The target is 7,8-dihydroneopterin aldolase from Alteromonadaceae: MTSPIAHSDRVLIRNLQLDVLIGVYDFERLAPQRVIFEVDLHTDCRPAGLSDNVVDAVNYAQVTDVITKISVASEYQLLEALAEDVATQVLAQFSTVSCIDITIHKPDIMPNDVKVAIAISRTRAAQY

The starting binder is a nanobody, numbered sequentially along its chain: QVQLQESGGGLVQAGGSLRLSCAASAAVSSFFPYGWYRQAPGKERAAAAAASGGGHVYAADSVKGRFTISRDNAKNTVYLQMNSLKPEDTAVYYCAASIDAPGEMKYWGQGTQVTVSS

The site spans two stretches of the target. Val24 to Gln33 offers the aromatic rings of Tyr25 and Phe27, while Asp108 to Asn112 offers hydrophobic Ile109, Met110 and Pro111. All structures and binding effects here are predictions, so experiments might disagree.

## Candidate 1: G103N

Problem: How does G103N change affinity for the target?

Solution: It is predicted to lower it. Gly103 in CDR3 grazes target Val24 and Tyr25. The asparagine variant has no reliable pose, leaving the cause unclear, and glycine stays.

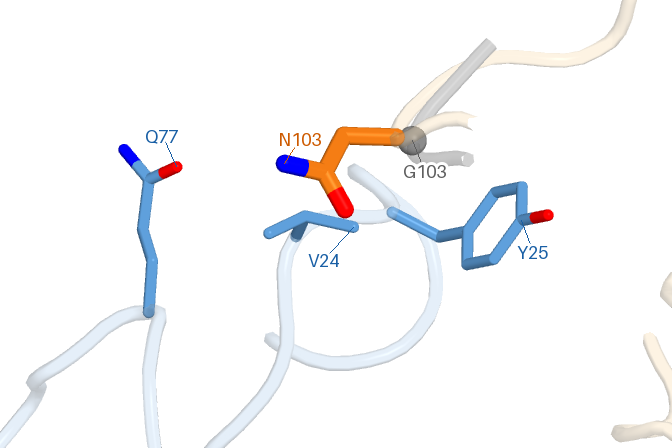
G103N, overlaid on the earlier pose, with the old residue gray, the new orange, and target Val24, Tyr25 and Gln77 blue. Here and below, any dashes link polar atoms that lie close in one sampled model; the text goes by what most predictions agree on, which may be fewer bonds.

## Candidate 2: P102S

Problem: Is P102S affinity-enhancing, affinity-reducing or affinity-neutral?

Solution: Affinity-neutral, as modelled. Either CDR3 residue only skims target Val24 and Tyr25. Binder Asp100 gains a backbone hydrogen bond to Tyr25 without evident benefit, so proline stays.

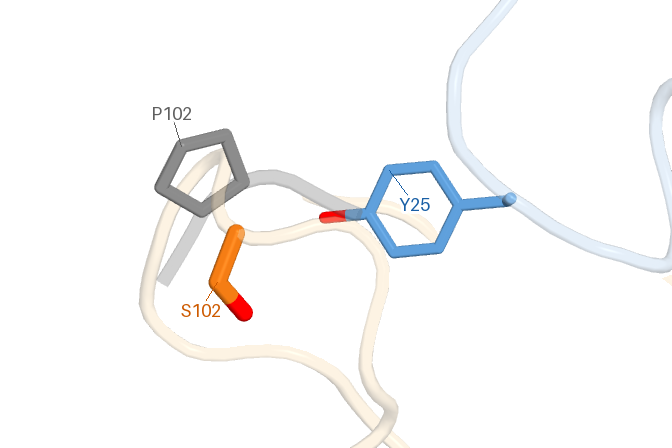
P102S beside target Tyr25.

## Candidate 3: S52A

Problem: Does the S52A variant hold the target more tightly?

Solution: Seemingly not; its predicted grip loosens. Both residues rest against target Ile109, so contacts don't explain the loss. This CDR2 position may prefer a hydroxyl, and serine stays.

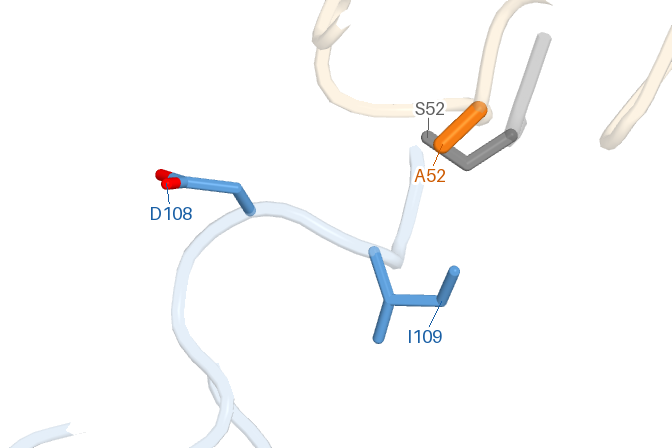
S52A beside target Asp108 and Ile109.

## Candidate 4: G54K/Y58N

Problem: What does G54K/Y58N do to affinity?

Solution: Predicted affinity falls sharply. In CDR2, Gly54 forms a backbone hydrogen bond with target Ile109, while Tyr58 lies against target Phe27, Glu28 and Leu30. Losing either glycine's flexibility or the ring could hurt, but this discarded variant cannot be placed confidently.

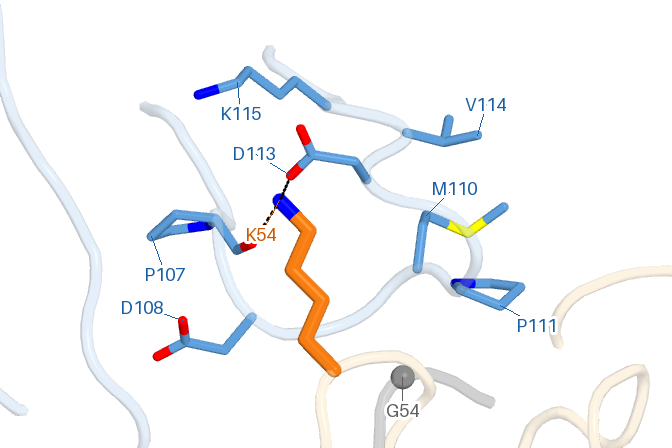
G54K near target Asp108, Met110 and Pro111.

## Candidate 5: F32N

Problem: Is F32N enhancing, reducing or neutral for affinity?

Solution: Neutral, by prediction. Phe32 in CDR1 hardly reaches target Tyr25, whereas asparagine hydrogen-bonds to the target's Ile109 backbone. The cost of pulling an amide from water may offset that bond, and the change is dropped.

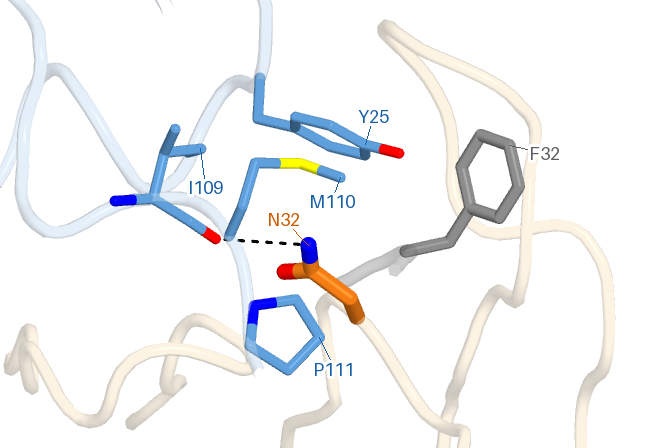
F32N among target Tyr25, Ile109, Met110 and Pro111.

## Candidate 6: Y58F

Problem: Does Y58F tighten the binder's hold?

Solution: Seemingly yes, as modelled. Removing the hydroxyl sacrifices a hydrogen bond to target Gln33, but the ring now packs against that residue as well as Phe27, Glu28 and Leu30. The patch apparently values the ring over the bond. Y58F enters the working design.

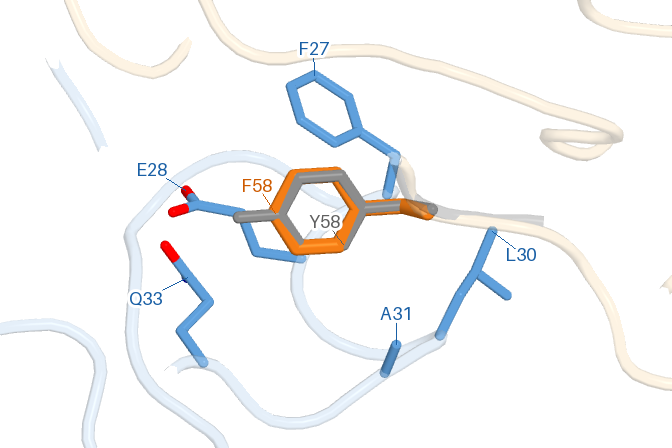
Y58F against target Phe27, Glu28, Leu30 and Gln33.

## Candidate 7: A50S/G54R

Problem: How does A50S/G54R affect affinity?

Solution: It is expected to lower it greatly. Serine adds polarity where Ala50 meets target Phe27, and arginine adds bulk where Gly54 bonds to target Ile109. Either could be responsible, with no dependable pose to consult. Neither is kept.

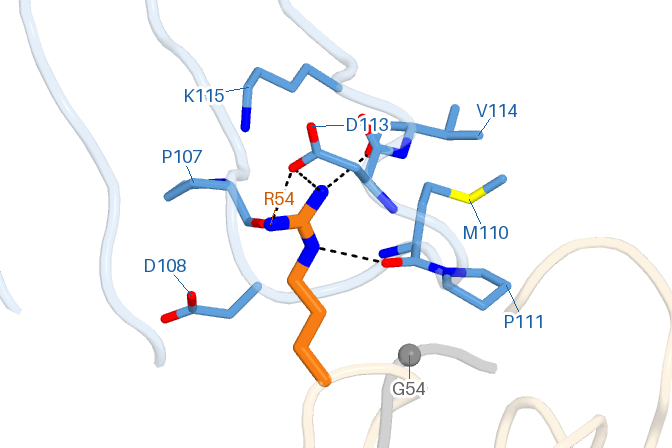
G54R near target Asp108, Met110 and Pro111.

## Candidate 8: S30R/S98Y

Problem: Does S30R/S98Y enhance, reduce or preserve affinity?

Solution: It reduces predicted affinity. Arg30 in CDR1 remains peripheral. In CDR3, Tyr98 trades serine's hydrogen bond to target Tyr25 for one to Asp26 and reaches Phe27. Binder Ala47 loses target Phe27, and binder His56 loses target Pro32 and Gln33, suggesting the new contacts displace useful ones. Both serines stay.

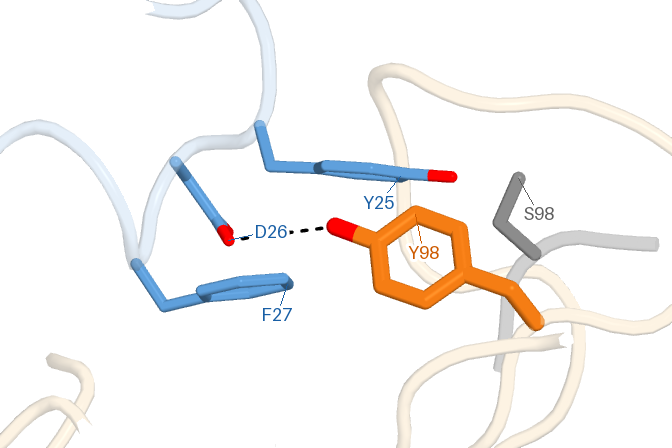
S98Y beside target Tyr25, Asp26 and Phe27.

## Candidate 9: G103I

Problem: Does the G103I variant grip more firmly?

Solution: Seemingly not; its modelled grip weakens. Isoleucine makes fuller contact with target Val24, but binder His56 loses its hydrogen bond to the target's Pro32 backbone. Since asparagine also hurts here, the loop may need its flexible glycine, which stays.

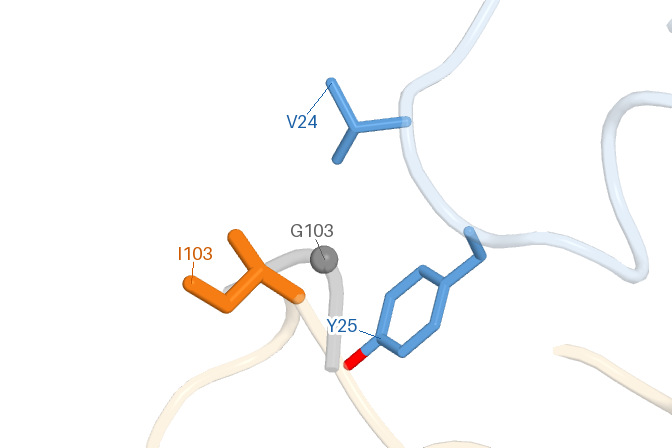
G103I beside target Val24 and Tyr25.

## Candidate 10: H56N/M105W

Problem: How does H56N/M105W shift affinity?

Solution: Downward, by prediction. Asn56 leaves target Pro32 and Gln33 for Asp108, while Trp105 covers the same target rings as methionine, Tyr25 and Phe27. Lost contacts or extra bulk may outweigh a new backbone bond from binder Gly54 to target Met110. The pair is dropped.

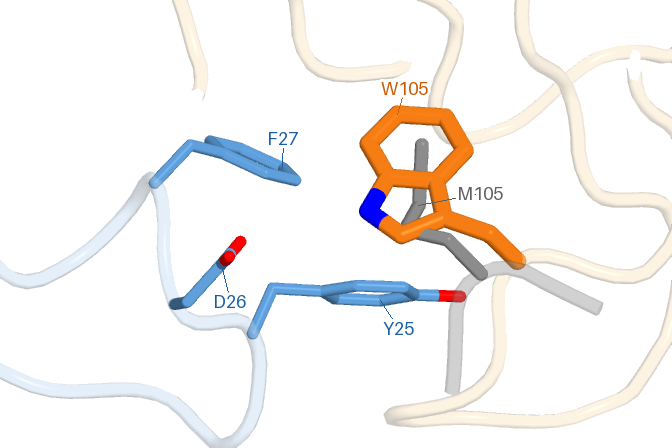
M105W beside target Tyr25, Asp26 and Phe27.

## Candidate 11: F58Q/S98D

Problem: Is F58Q/S98D affinity-enhancing, reducing or neutral?

Solution: Strongly reducing, as computed. Glutamine removes the ring lying on target Phe27 and Leu30, and aspartate puts a charge where Ser98 bonds to target Tyr25. Both are plausible costs, though no trustworthy pose emerges. The working design stands.

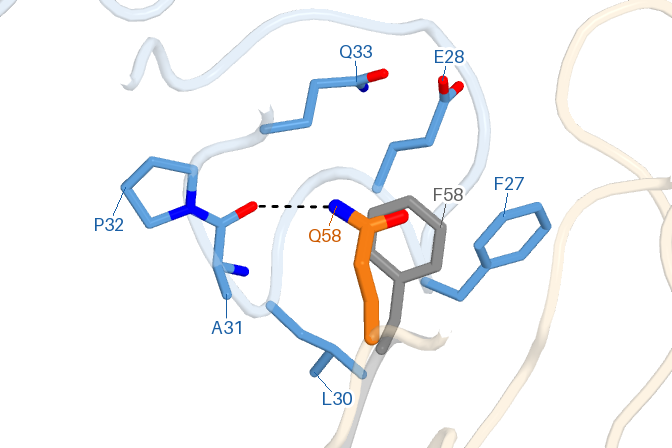
F58Q near target Phe27, Leu30 and Gln33.

## Candidate 12: S52T/H56K

Problem: Does S52T/H56K give a tighter hold?

Solution: Seemingly yes, in the prediction. Thr52 keeps a hydroxyl and the contact with target Ile109, adding a hydrogen bond to the Asp108 backbone. Lys56 sits more loosely than histidine by target Pro32 and Gln33, and binder Phe58 gains target Ala31. Neither change is isolated, and both carry forward.

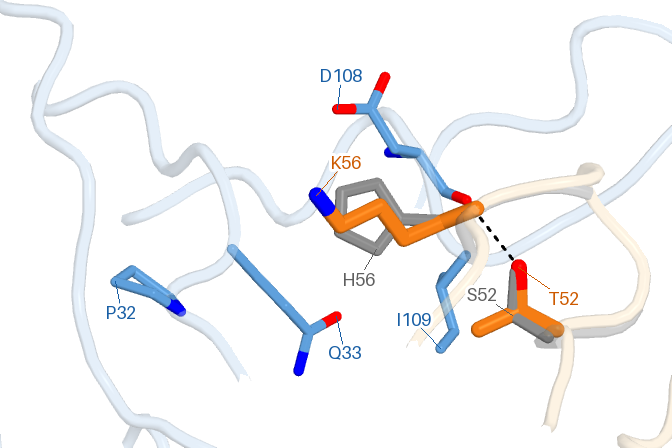
S52T/H56K with target Pro32, Gln33, Asp108 and Ile109.

## Candidate 13: G54I/F58M

Problem: What happens to affinity with G54I/F58M?

Solution: It is predicted to fall. Ile54 leans on target Asp108, and the backbone bond to Ile109 passes to binder Gly53. Met58 misses target Leu30, which the ring covered, and binder Ser98 loses its bond to target Tyr25. The fit seems poorer, and neither change stays.

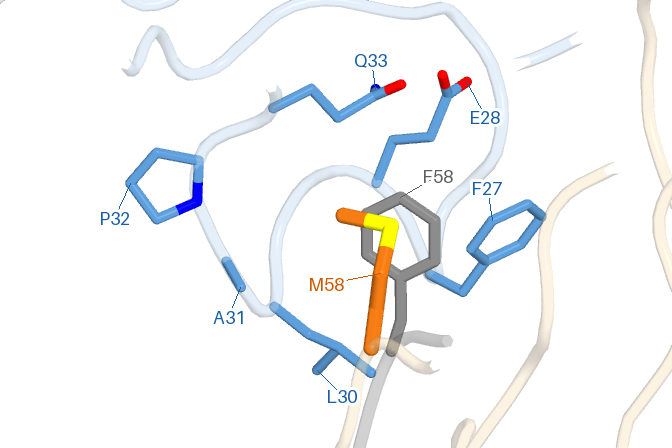
F58M near target Phe27, Leu30, Ala31 and Gln33.

## Candidate 14: S98Q/E104I

Problem: Is S98Q/E104I enhancing, reducing or neutral?

Solution: Affinity-reducing, as modelled. Gln98 loses serine's hydrogen bond and packing with target Tyr25, perhaps because it is too long. Binder position 104 remains marginal, and although Ile99 now meets that target ring, the pair is rejected.

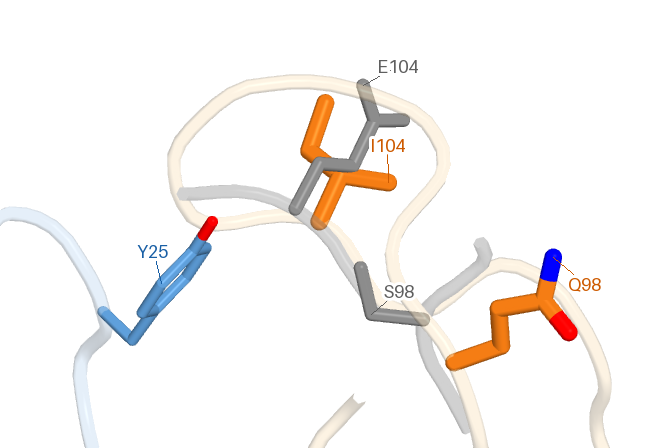
S98Q/E104I around target Tyr25.

## Candidate 15: G53L/G103F

Problem: Does the G53L/G103F variant bind more tightly?

Solution: Seemingly not; its predicted grip loosens greatly. Leu53 and Phe103 settle against target Pro111 and Val24, respectively. However, binder Gly54 loses its backbone bond to target Ile109, and binder Phe31 leaves target Met110 and Pro111. Bulk may prevent a close approach, so both glycines stay.

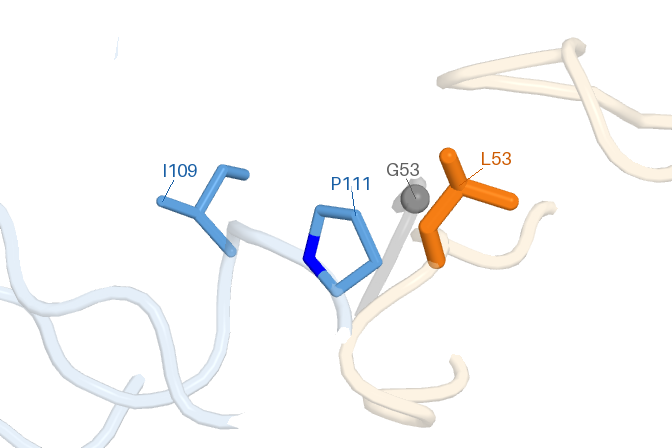
G53L beside target Ile109 and Pro111.

## Candidate 16: P33G/A101V

Problem: How does P33G/A101V change affinity?

Solution: It is predicted to raise it greatly. Yet Gly33 gives up most of proline's contact with target Tyr25 and Phe27, and Val101 makes no lasting contact. Elsewhere, binder Phe32 replaces Phe31 against target Met110 and Pro111, and binder Gly54 adds a backbone bond to Met110. Removing rigid proline may let CDR1 resettle, though valine could contribute. Both join the working design.

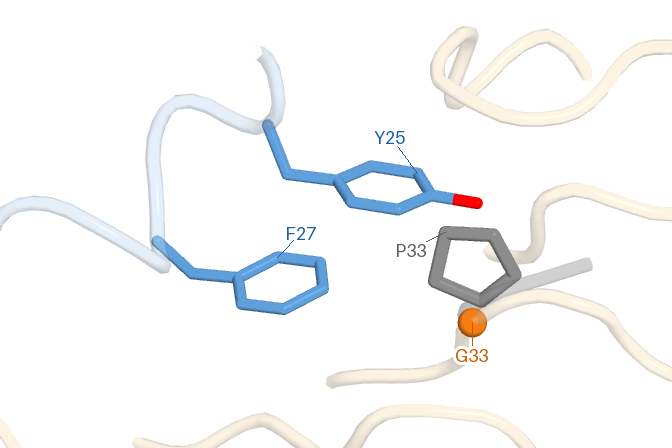
P33G beside target Tyr25 and Phe27.

## Candidate 17: G33Y/G53V

Problem: Does G33Y/G53V enhance, reduce or preserve affinity?

Solution: It reduces computed affinity. Tyr33 reaches target Tyr25, Phe27 and Ile109, and binder Val53 meets target Pro111. But the pose shifts, breaking the bonds from binder Thr52 and Gly54 to target Asp108 and Ile109. Filling this space apparently dislodges CDR2, and the glycines remain.

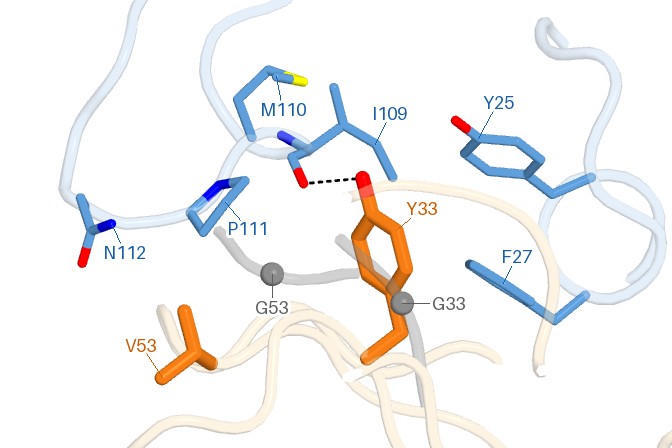
G33Y/G53V among target Tyr25, Phe27, Ile109 and Pro111.

## Candidate 18: S30G/G33L

Problem: Does S30G/G33L strengthen the grip?

Solution: Seemingly not; the modelled grip is far weaker. Gly30 loses a faint contact, while Leu33 presses on target Phe27. Hydrogen bonds from binder Gly54 and Ser98 to target Ile109 and Tyr25 disappear, possibly through crowding at position 33. Neither change is kept.

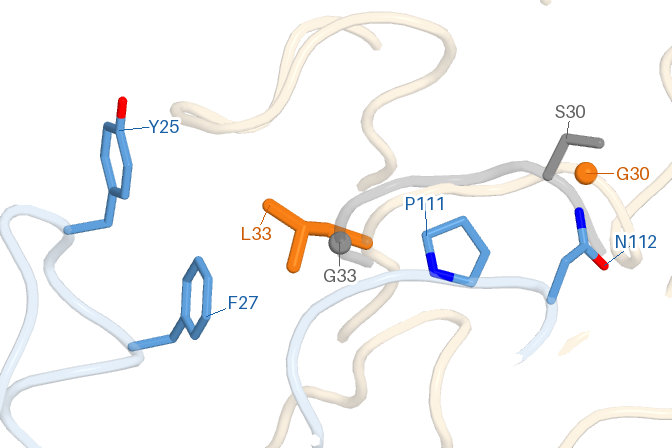
S30G/G33L with target Tyr25, Phe27, Pro111 and Asn112.

## What this target wants

The best design is candidate 16, carrying P33G/S52T/H56K/Y58F/A101V. Its interface is confidently modelled, and it is predicted to bind far better than the start.

Its sequence is: QVQLQESGGGLVQAGGSLRLSCAASAAVSSFFGYGWYRQAPGKERAAAAAATGGGKVFAADSVKGRFTISRDNAKNTVYLQMNSLKPEDTAVYYCAASIDVPGEMKYWGQGTQVTVSS

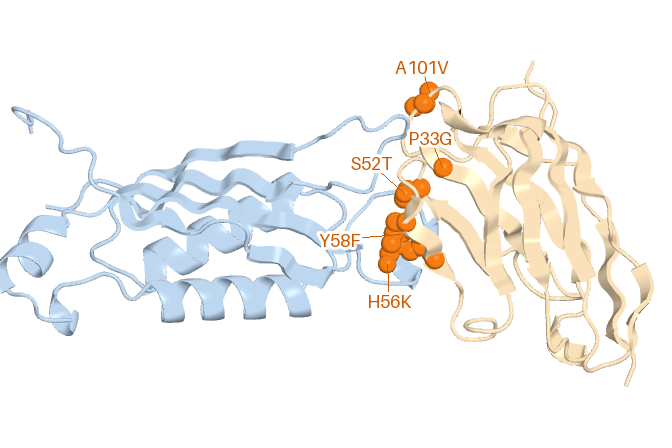
The final complex, with the target pale blue, the binder pale orange and changed side chains as orange spheres.

The predictions favor hydrophobic cover for target Phe27, supplied by binder Ala47, Ala50, Met105 and Phe58, where phenylalanine beats tyrosine. Polar groups border this patch: binder Ser98, Tyr37 and Lys56 hydrogen-bond to target Tyr25, Asp26 and the Pro32 backbone, respectively.

On the other stretch, they favor a binder ring, Phe32, against target Met110 and Pro111. A small hydroxyl-bearing residue at binder position 52 and glycine at 54 bond to the target backbone from Asp108 to Met110.

They disfavor bulk at binder positions 33, 53, 54 and 103, replacing Ser98, and removing the ring at 58, although of these only position 103 is tested alone. Against this target, an added contact seldom appears to be worth a lost backbone hydrogen bond.